Designing a nanobody against a Dyadobacter sorting domain protein

The target was a Por secretion system C-terminal sorting domain-containing protein from Dyadobacter, possibly a single domain of it, with this sequence: MKYLYALLFTALFWSCNNPPEIEAEPVLTLVTYPNPSRELIRIYVKNDIQAQFTLQIFDPEGEVVYEGSVPEGDPTNDFVISVTDFGTGAFHAVLRMNGSVYTKKFMVL

Its site combined strands carrying Val65, Tyr66, Glu67, Ile81 and Ser82 with loops rich in acidic residues, namely Asp59, Glu61, Glu63 and Asp85.

The binder was a nanobody that began with this sequence: QLQLVESGGGLVQAGGSMRLSCAASRNIRNYIMGWHRQAPGKQRELVAKIEREITDYADSVKGRFTISRDNTKNTVYLQMNSLKVEDTAVYYCAARRRQVKSPYWGQGTQVTVSS

The predicted pose of the binder on its target:
Amino acid sequence: MKYLYALLFTALFWSCNNPPEIEAEPVLTLVTYPNPSRELIRIYVKNDIQAQFTLQIFDPEGEVVYEGSVPEGDPTNDFVISVTDFGTGAFHAVLRMNGSVYTKKFMVL
Amino acid sequence: QLQLVESGGGLVQAGGSMRLSCAASRNIRNYIMGWHRQAPGKQRELVAKIEREITDYADSVKGRFTISRDNTKNTVYLQMNSLKVEDTAVYYCAARRRQVKSPYWGQGTQVTVSS
């Protein structure tokens, strides 16, 4: 339940008592699947406000093998990325959005 | 980080030949490798690129320049024949992944073609 409705018109408008936890919903911001991957990795970014973000994938040696940037106001948030030329091993997806960094590890076979 | 080091540049007379080399610090098998050049006062332009076995060339160098690579040496070459004064530029090696727009660049090597 996201919303604080009631407070609302009460006499003192005290209302805004509890800072809403709405922005801190227990929803994963960066999701990657499948793990392990053989041909593709799907990446979902929770970005309800359509903030600008960058998405990179790093190989086991720390080299960038994928790079994408989405400007503010763009609804793009779901990526299907070929991994067939990435090599094998442990990869990291890195999302930079709203001054925060989110990381997910996945394996490529 | 992938590092690229160019060599082989210098002074050559028009009509001559020169071979540039670009040594990469890591395996380049899965990279699109390229040579770019920048003459004084001009924009950097693509000269040649190679992805696996597929090569592509700027119109101004077709038939005169050949890009090749040796994956066992992590090295890319640019063979330049029938050089013209207009080929005078700093030549840069570039490497990028198919799904990465930003390339890694070398420091450049000067090629000067005198008449």

Residues are numbered sequentially along each chain, not by an antibody scheme. All structures and binding outcomes described here were computed by a predictive model rather than measured.

The starting design served as the first lead. In its first binding loop, CDR1, Arg26 formed salt bridges with target Glu61 and Glu63, and Asn30 met target Asp85. In CDR3, Arg97, Gln99 and Val100 lay along the target's strands, while Tyr104 hydrogen-bonded to target Glu63. Each candidate was made by editing the current lead and was compared with it.

In the first candidate, with proline in place of Arg26 and serine in place of Asn30, the predicted hold on the target was far weaker. No reliable bound arrangement emerged. Proline cannot form arginine's salt bridges and restricts the backbone, while serine may have been too short to keep the hydrogen bond to the backbone of target Asp85.

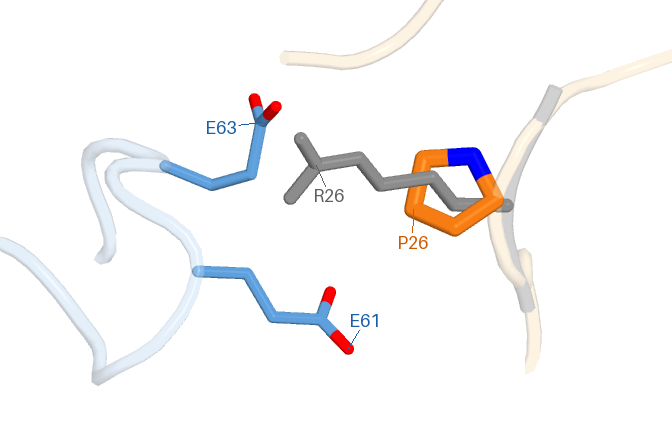
Proline in place of Arg26, overlaid on the lead's pose near target Glu61 and Glu63, with the old side chain gray, the new one orange and target residues blue. Here and below, any dashes link polar atoms that lie close in one sampled model; a bond that most other predictions lack is treated as absent in the text.

For lysine in place of Arg26 and glutamate in place of Gln99, the predicted change in binding was a large decrease. The binder could not be placed with confidence. Lysine kept the positive charge but lacked arginine's broad hydrogen-bonding group, and glutamate, replacing a neutral residue beside target Tyr66, may have been repelled by the acidic surroundings.

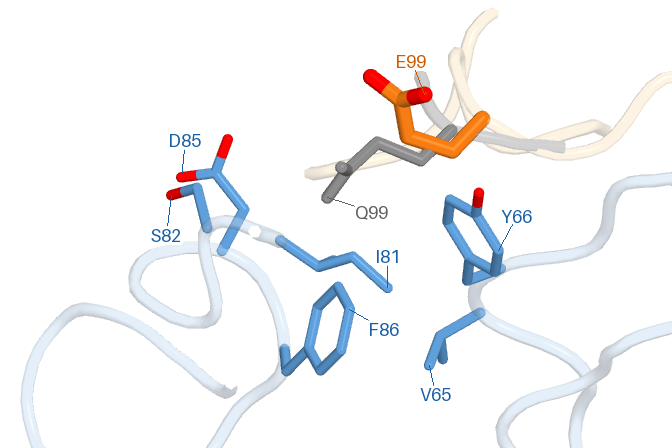
Glutamate in place of Gln99, with target Tyr66, Ser82 and Asp85.

Per the model, arginine in place of Tyr31 and asparagine in place of Arg97 probably lowered affinity. Binder Tyr31 had only grazed target Glu63, whereas binder Arg97 had rested on target Val65 and hydrogen-bonded to the backbone of target Asp85. The new contacts were uncertain, but an arginine in CDR1 apparently could not replace the one in CDR3.

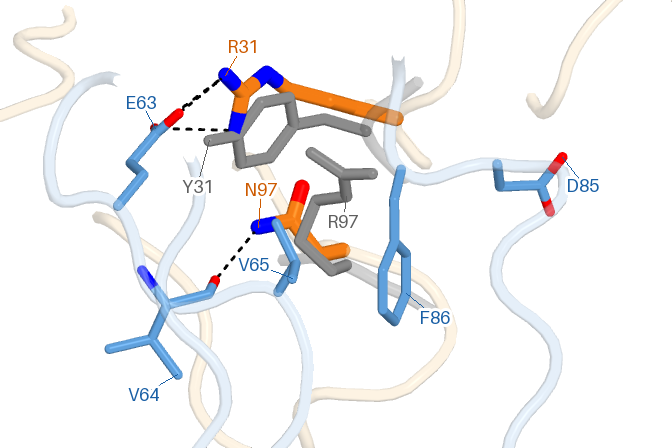
Asparagine in place of Arg97 and arginine in place of Tyr31, with target Glu63, Val65 and Asp85.

With proline in place of Arg26 and tyrosine in place of Val100, the modelled hold was far weaker, and no dependable pose was found. Binder Val100 had fitted against the target from Val64 to Glu67. A bulky ring may have crowded that spot, although the loss of the arginine could have sufficed.

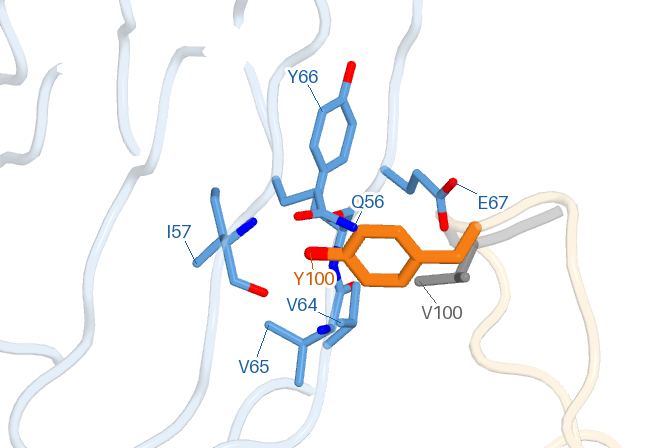
Tyrosine in place of Val100, overlaid on the lead's pose, with target Val64 through Glu67.

The computed effect of methionine in place of Arg97 and asparagine in place of Val100 was a steep fall in binding. The complex was left undefined. Methionine could not donate arginine's hydrogen bond to target Asp85, and polar asparagine was presumably a poor partner for target Val64 and Val65.

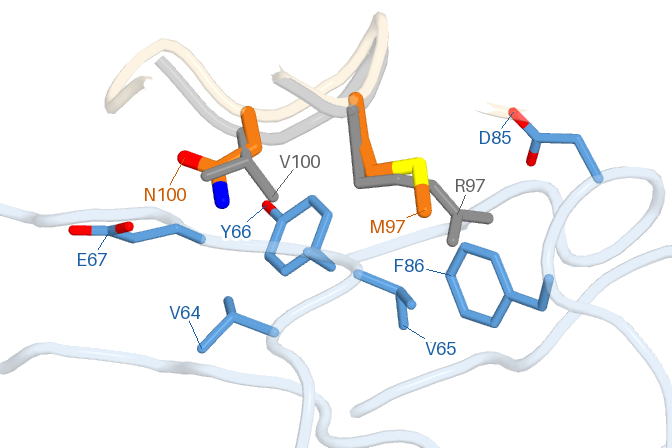
Methionine in place of Arg97 and asparagine in place of Val100, overlaid on the lead's pose, with target Val64, Val65 and Asp85.

According to the model, glycine in place of Arg97 and tyrosine in place of Gln99 probably cut affinity sharply. Glycine removed the side chain that had reached target Val65 and Asp85, and may have loosened the loop. Without a trustworthy pose, the tyrosine could not be judged separately.

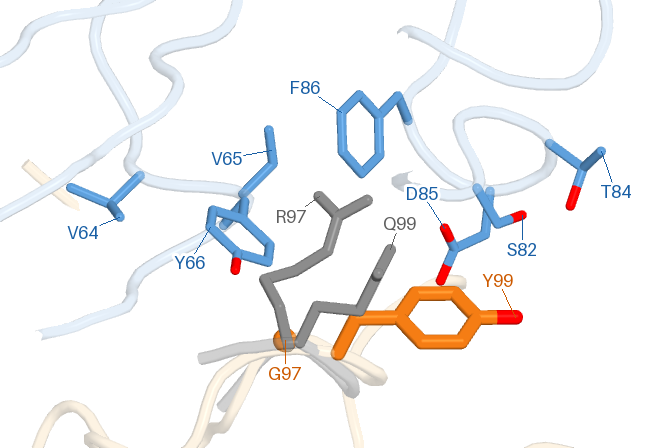
Tyrosine in place of Gln99 and glycine in place of Arg97, overlaid on the lead's pose, with target Val65, Tyr66 and Asp85.

In the candidate with tyrosine in place of Asn30 and arginine in place of Glu51, the predicted hold was stronger. The tyrosine gave up a hydrogen bond but lay against target Gly87 as well as Asp85. In CDR2, where glutamate had made no lasting contact, arginine formed a salt bridge with target Asp85, plausibly turning repulsion into attraction. Binder Arg97 also gained a salt bridge to target Asp59 and a hydrogen bond to the backbone of target Phe86. This candidate became the current lead.

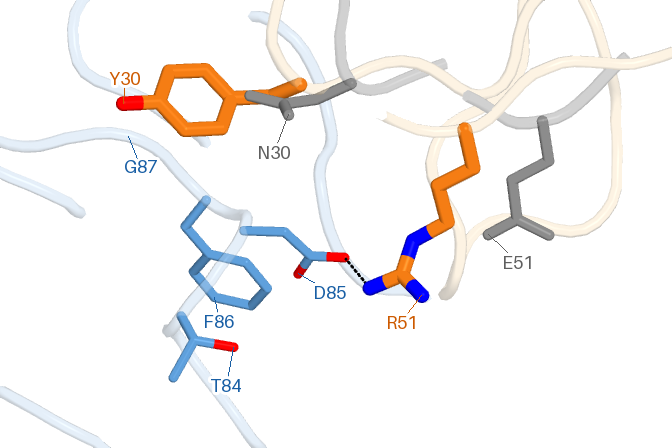
Tyrosine in place of Asn30 and arginine in place of Glu51, with target Asp85, Phe86 and Gly87.

For glycine in place of Arg26 and lysine in place of Arg97, the predicted change was a large loss of binding, with no credible placement. Glycine abolished the pairing with target Glu61 and Glu63. Lysine preserved charge, but may have been unable to engage target Asp59 and the backbone of target Asp85 and Phe86 at once, as arginine had.

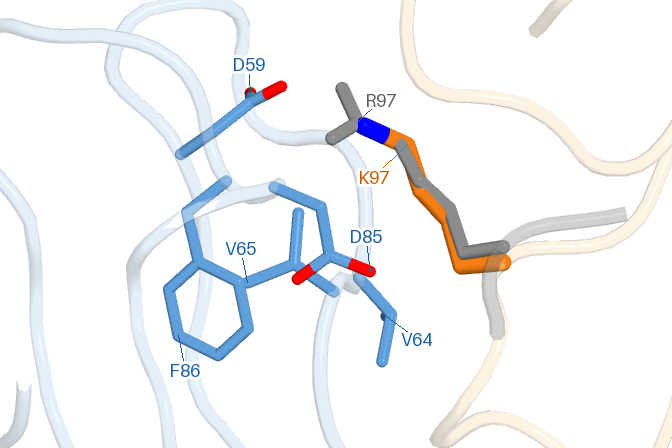
Lysine in place of Arg97, with target Asp59, Asp85 and Phe86.

The model indicated that asparagine in place of Arg26 and phenylalanine in place of Arg98 probably lowered affinity greatly. In the current lead, binder Arg26 paired with target Glu61 and Glu63, and binder Arg98 with target Asp85. The new pose was unreliable, but neutral side chains could supply none of those salt bridges.

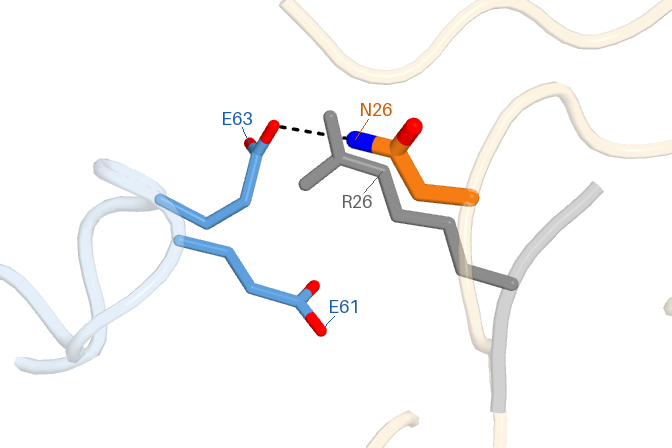
Asparagine in place of Arg26, with target Glu61 and Glu63.

With aspartate in place of Ile54 and tyrosine in place of Gln99, the computed hold was far stronger. Binder position 54 made no persistent contact before or after. The tyrosine retained glutamine's backbone pairing with target Glu67 and a hydrogen bond to the backbone of target Ser82, while extending the packing from target Tyr66 to Ile81, Ser82 and Phe86. Elsewhere, binder Arg26 reached target Asp59 and binder Tyr31 hydrogen-bonded to target Glu63. Covering the largely hydrophobic patch with a ring was the likeliest source of the gain, which suggested that the earlier candidate with this tyrosine had suffered from losing binder Arg97. Both edits passed into the current lead.

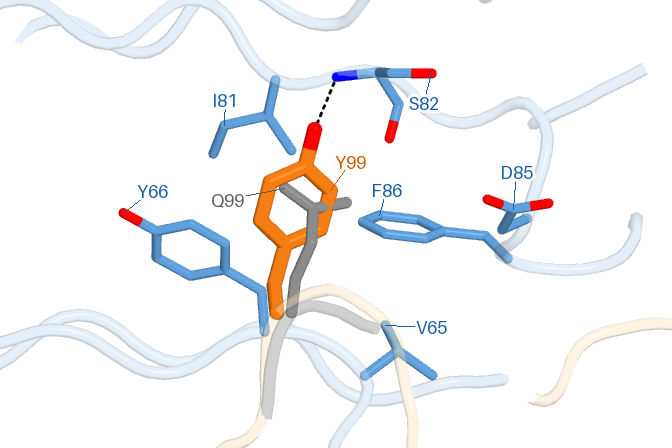
Tyrosine in place of Gln99, with target Tyr66, Ile81, Ser82 and Phe86.

The predicted result of phenylalanine in place of Tyr30 and tryptophan in place of Tyr31 was a decrease in binding. Phenylalanine still touched target Asp85 and Gly87 but no longer Phe86. Tryptophan stayed against target Glu63 without the hydrogen bond, and binder Arg97 lost a salt bridge to that glutamate. One or both tyrosine hydroxyls may therefore have mattered.

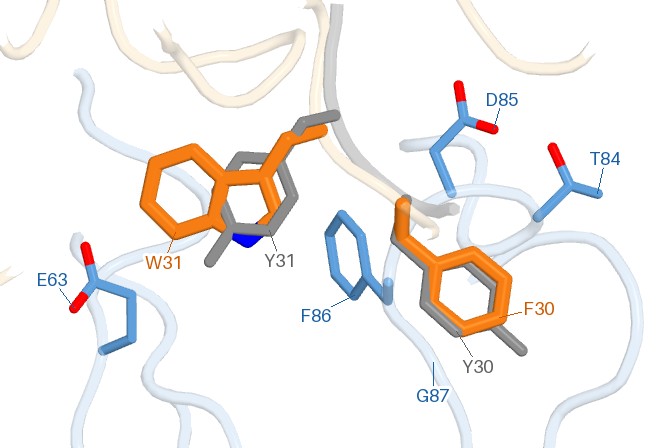
Phenylalanine in place of Tyr30 and tryptophan in place of Tyr31, with target Glu63, Asp85 and Phe86.

Per the model, asparagine in place of Tyr30 and glutamate in place of Arg51 probably reduced affinity. Restoring these starting residues gave up the ring's contact with target Phe86 and Gly87 and the arginine's salt bridge to target Asp85. The pair thus still seemed useful alongside binder Tyr99, though their separate shares remained unknown.

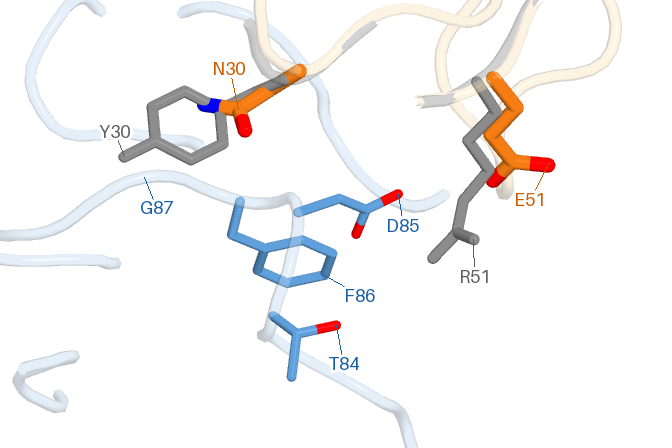
Asparagine in place of Tyr30 and glutamate in place of Arg51, with target Asp85, Phe86 and Gly87.

In the candidate with leucine in place of Val100 and histidine in place of Tyr104, the expected hold was weaker. Leucine covered the same target stretch as valine, but binder Tyr99 lost its backbone pairing with target Glu67, perhaps because its longer neighbor displaced the loop. Histidine only brushed target Glu63, where tyrosine had both packed and hydrogen-bonded.

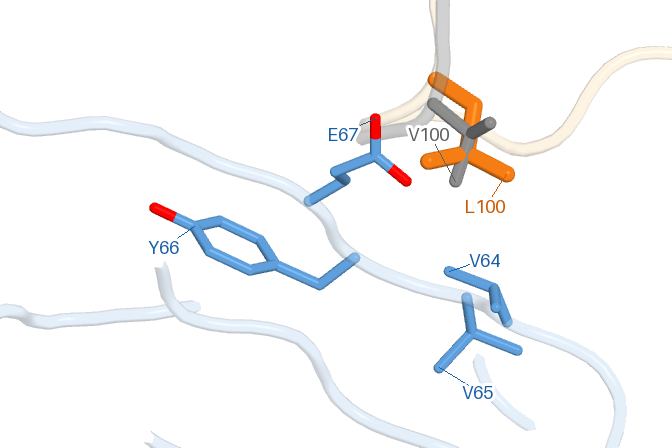
Leucine in place of Val100, with target Val64 through Glu67.

For asparagine in place of Tyr30 and glutamate in place of Arg97, the computed change in binding was a large decrease, and the binder found no convincing position. Besides losing a ring, it now carried a negative charge where arginine had paired with target Asp59 and Glu63, making repulsion a likely cause.

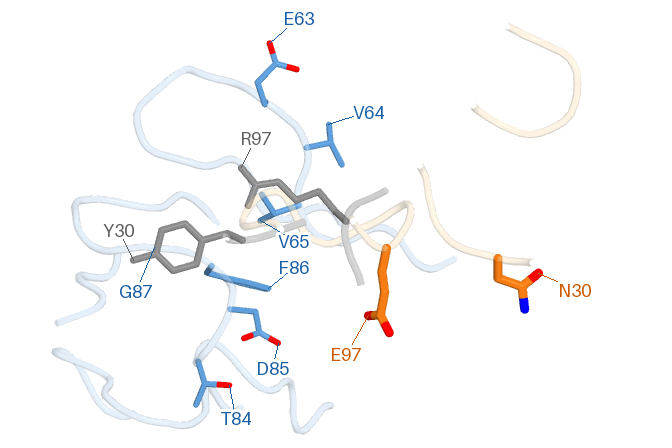
Glutamate in place of Arg97 and asparagine in place of Tyr30, with target Glu63, Val65 and Asp85.

By the model's estimate, aspartate in place of Ser102 and phenylalanine in place of Tyr104 probably raised affinity. Neither residue at binder position 102 touched the target consistently. Phenylalanine kept the ring against target Glu63 without the hydrogen bond, and binder Arg98 lost its salt bridge to target Asp85. These contacts did not explain the gain. Both edits were carried into the current lead.

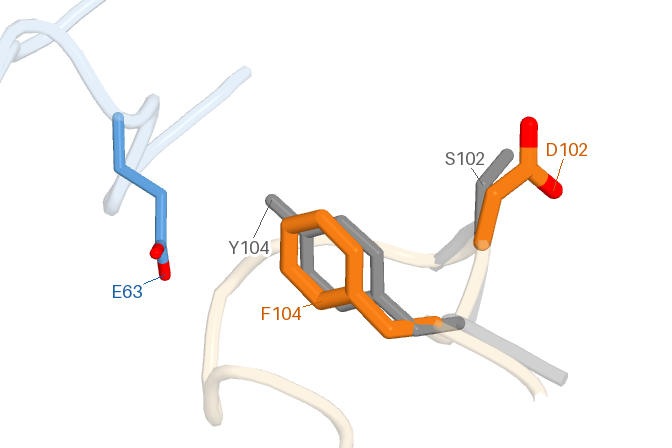
Phenylalanine in place of Tyr104 and aspartate in place of Ser102, with target Glu63.

With leucine in place of Val100 and histidine in place of Phe104, the predicted hold was far weaker. Leucine again kept valine's partners, but histidine lost touch with target Glu63. Binder Arg26 let go of target Asp59, and binder Arg97 of the backbone of target Phe86. New bonds from binder Arg98 to target Ser82 and Asp85 evidently did not compensate.

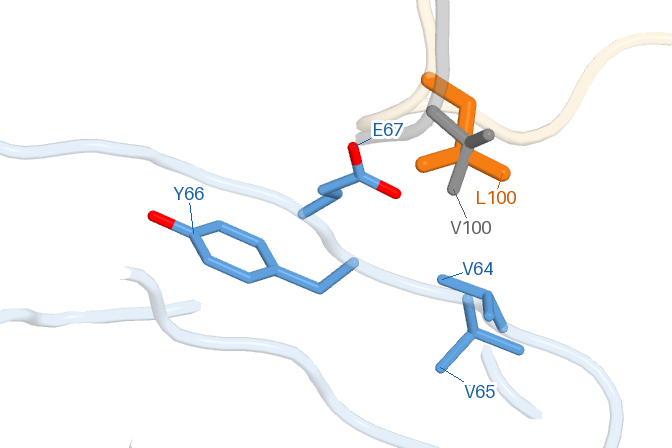
Leucine in place of Val100, with target Val64, Val65, Tyr66 and Glu67.

The modelled effect of asparagine in place of Tyr30 and histidine in place of Arg97 was a large drop in binding. Asparagine touched only target Asp85. Histidine met target Val65 and hydrogen-bonded to target Glu63 but, probably because it is shorter and mostly uncharged, reproduced neither arginine's salt bridges nor its bonds to the target backbone.

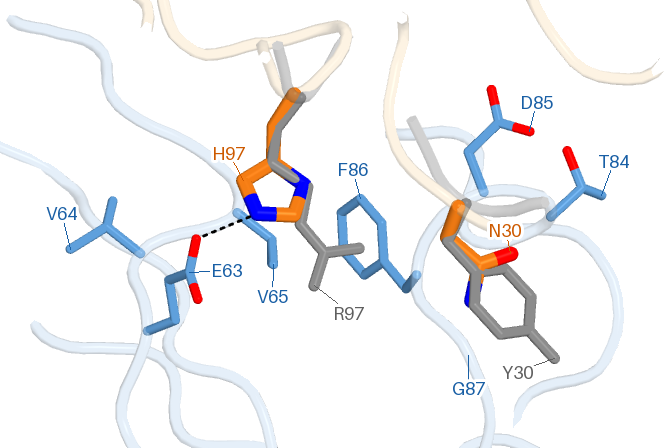
Histidine in place of Arg97 and asparagine in place of Tyr30, with target Glu63, Val65 and Asp85.

Per the model, leucine in place of Arg52 and tyrosine in place of Phe104 probably lowered affinity greatly. Binder Arg52 had formed a salt bridge with target Asp85 and a hydrogen bond to the backbone of target Thr84, whereas leucine made no stable contact. The restored tyrosine scarcely reached target Glu63, so either edit may have contributed.

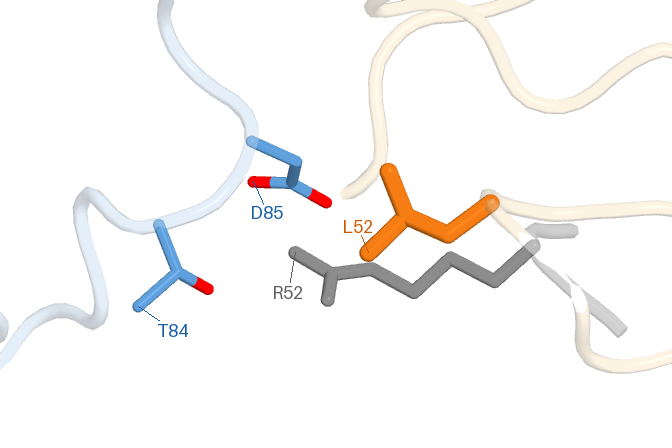
Leucine in place of Arg52, with target Thr84 and Asp85.

The best design overall carried Tyr30, Arg51, Asp54, Tyr99, Asp102 and Phe104, and was predicted to bind far better than the start, with a well-defined interface. Its sequence was: QLQLVESGGGLVQAGGSMRLSCAASRNIRYYIMGWHRQAPGKQRELVAKIRREDTDYADSVKGRFTISRDNTKNTVYLQMNSLKVEDTAVYYCAARRRYVKDPFWGQGTQVTVSS

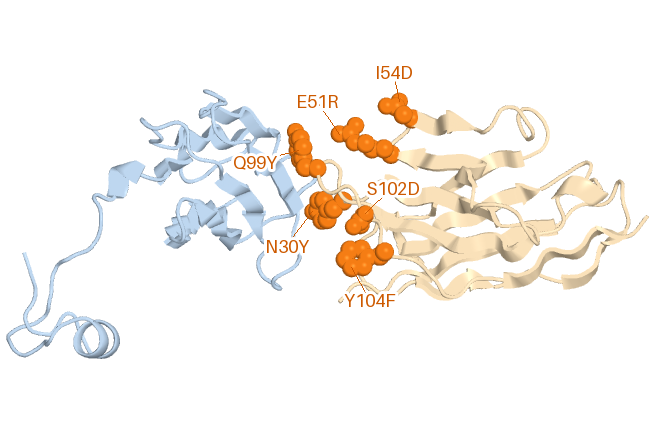
The final complex, with the target pale blue, the binder pale orange and side chains that differ from the start as orange spheres.

Because edits always came in pairs, the preferences at single positions remained inferences. For the target's acidic loops, the predictions favored arginine: binder Arg26 facing target Asp59, Glu61 and Glu63, binder Arg97 linking that region to the backbone of target Asp85 and Phe86, and binder Arg51 and Arg52 beside target Asp85. Along the strands, they favored tyrosine at binder position 99, covering target Tyr66, Ile81 and nearby Phe86, followed by a compact valine at 100. Aromatic rings completed the binder's interface, with tyrosines at 30 and 31 and phenylalanine at 104, while its aspartates at 54 and 102 had no evident contact role.

The predictions disfavored every candidate that replaced binder Arg26 or Arg97, even with lysine. They also argued against acidic side chains facing the target's acids, larger or polar residues at binder position 100, and histidine at 104.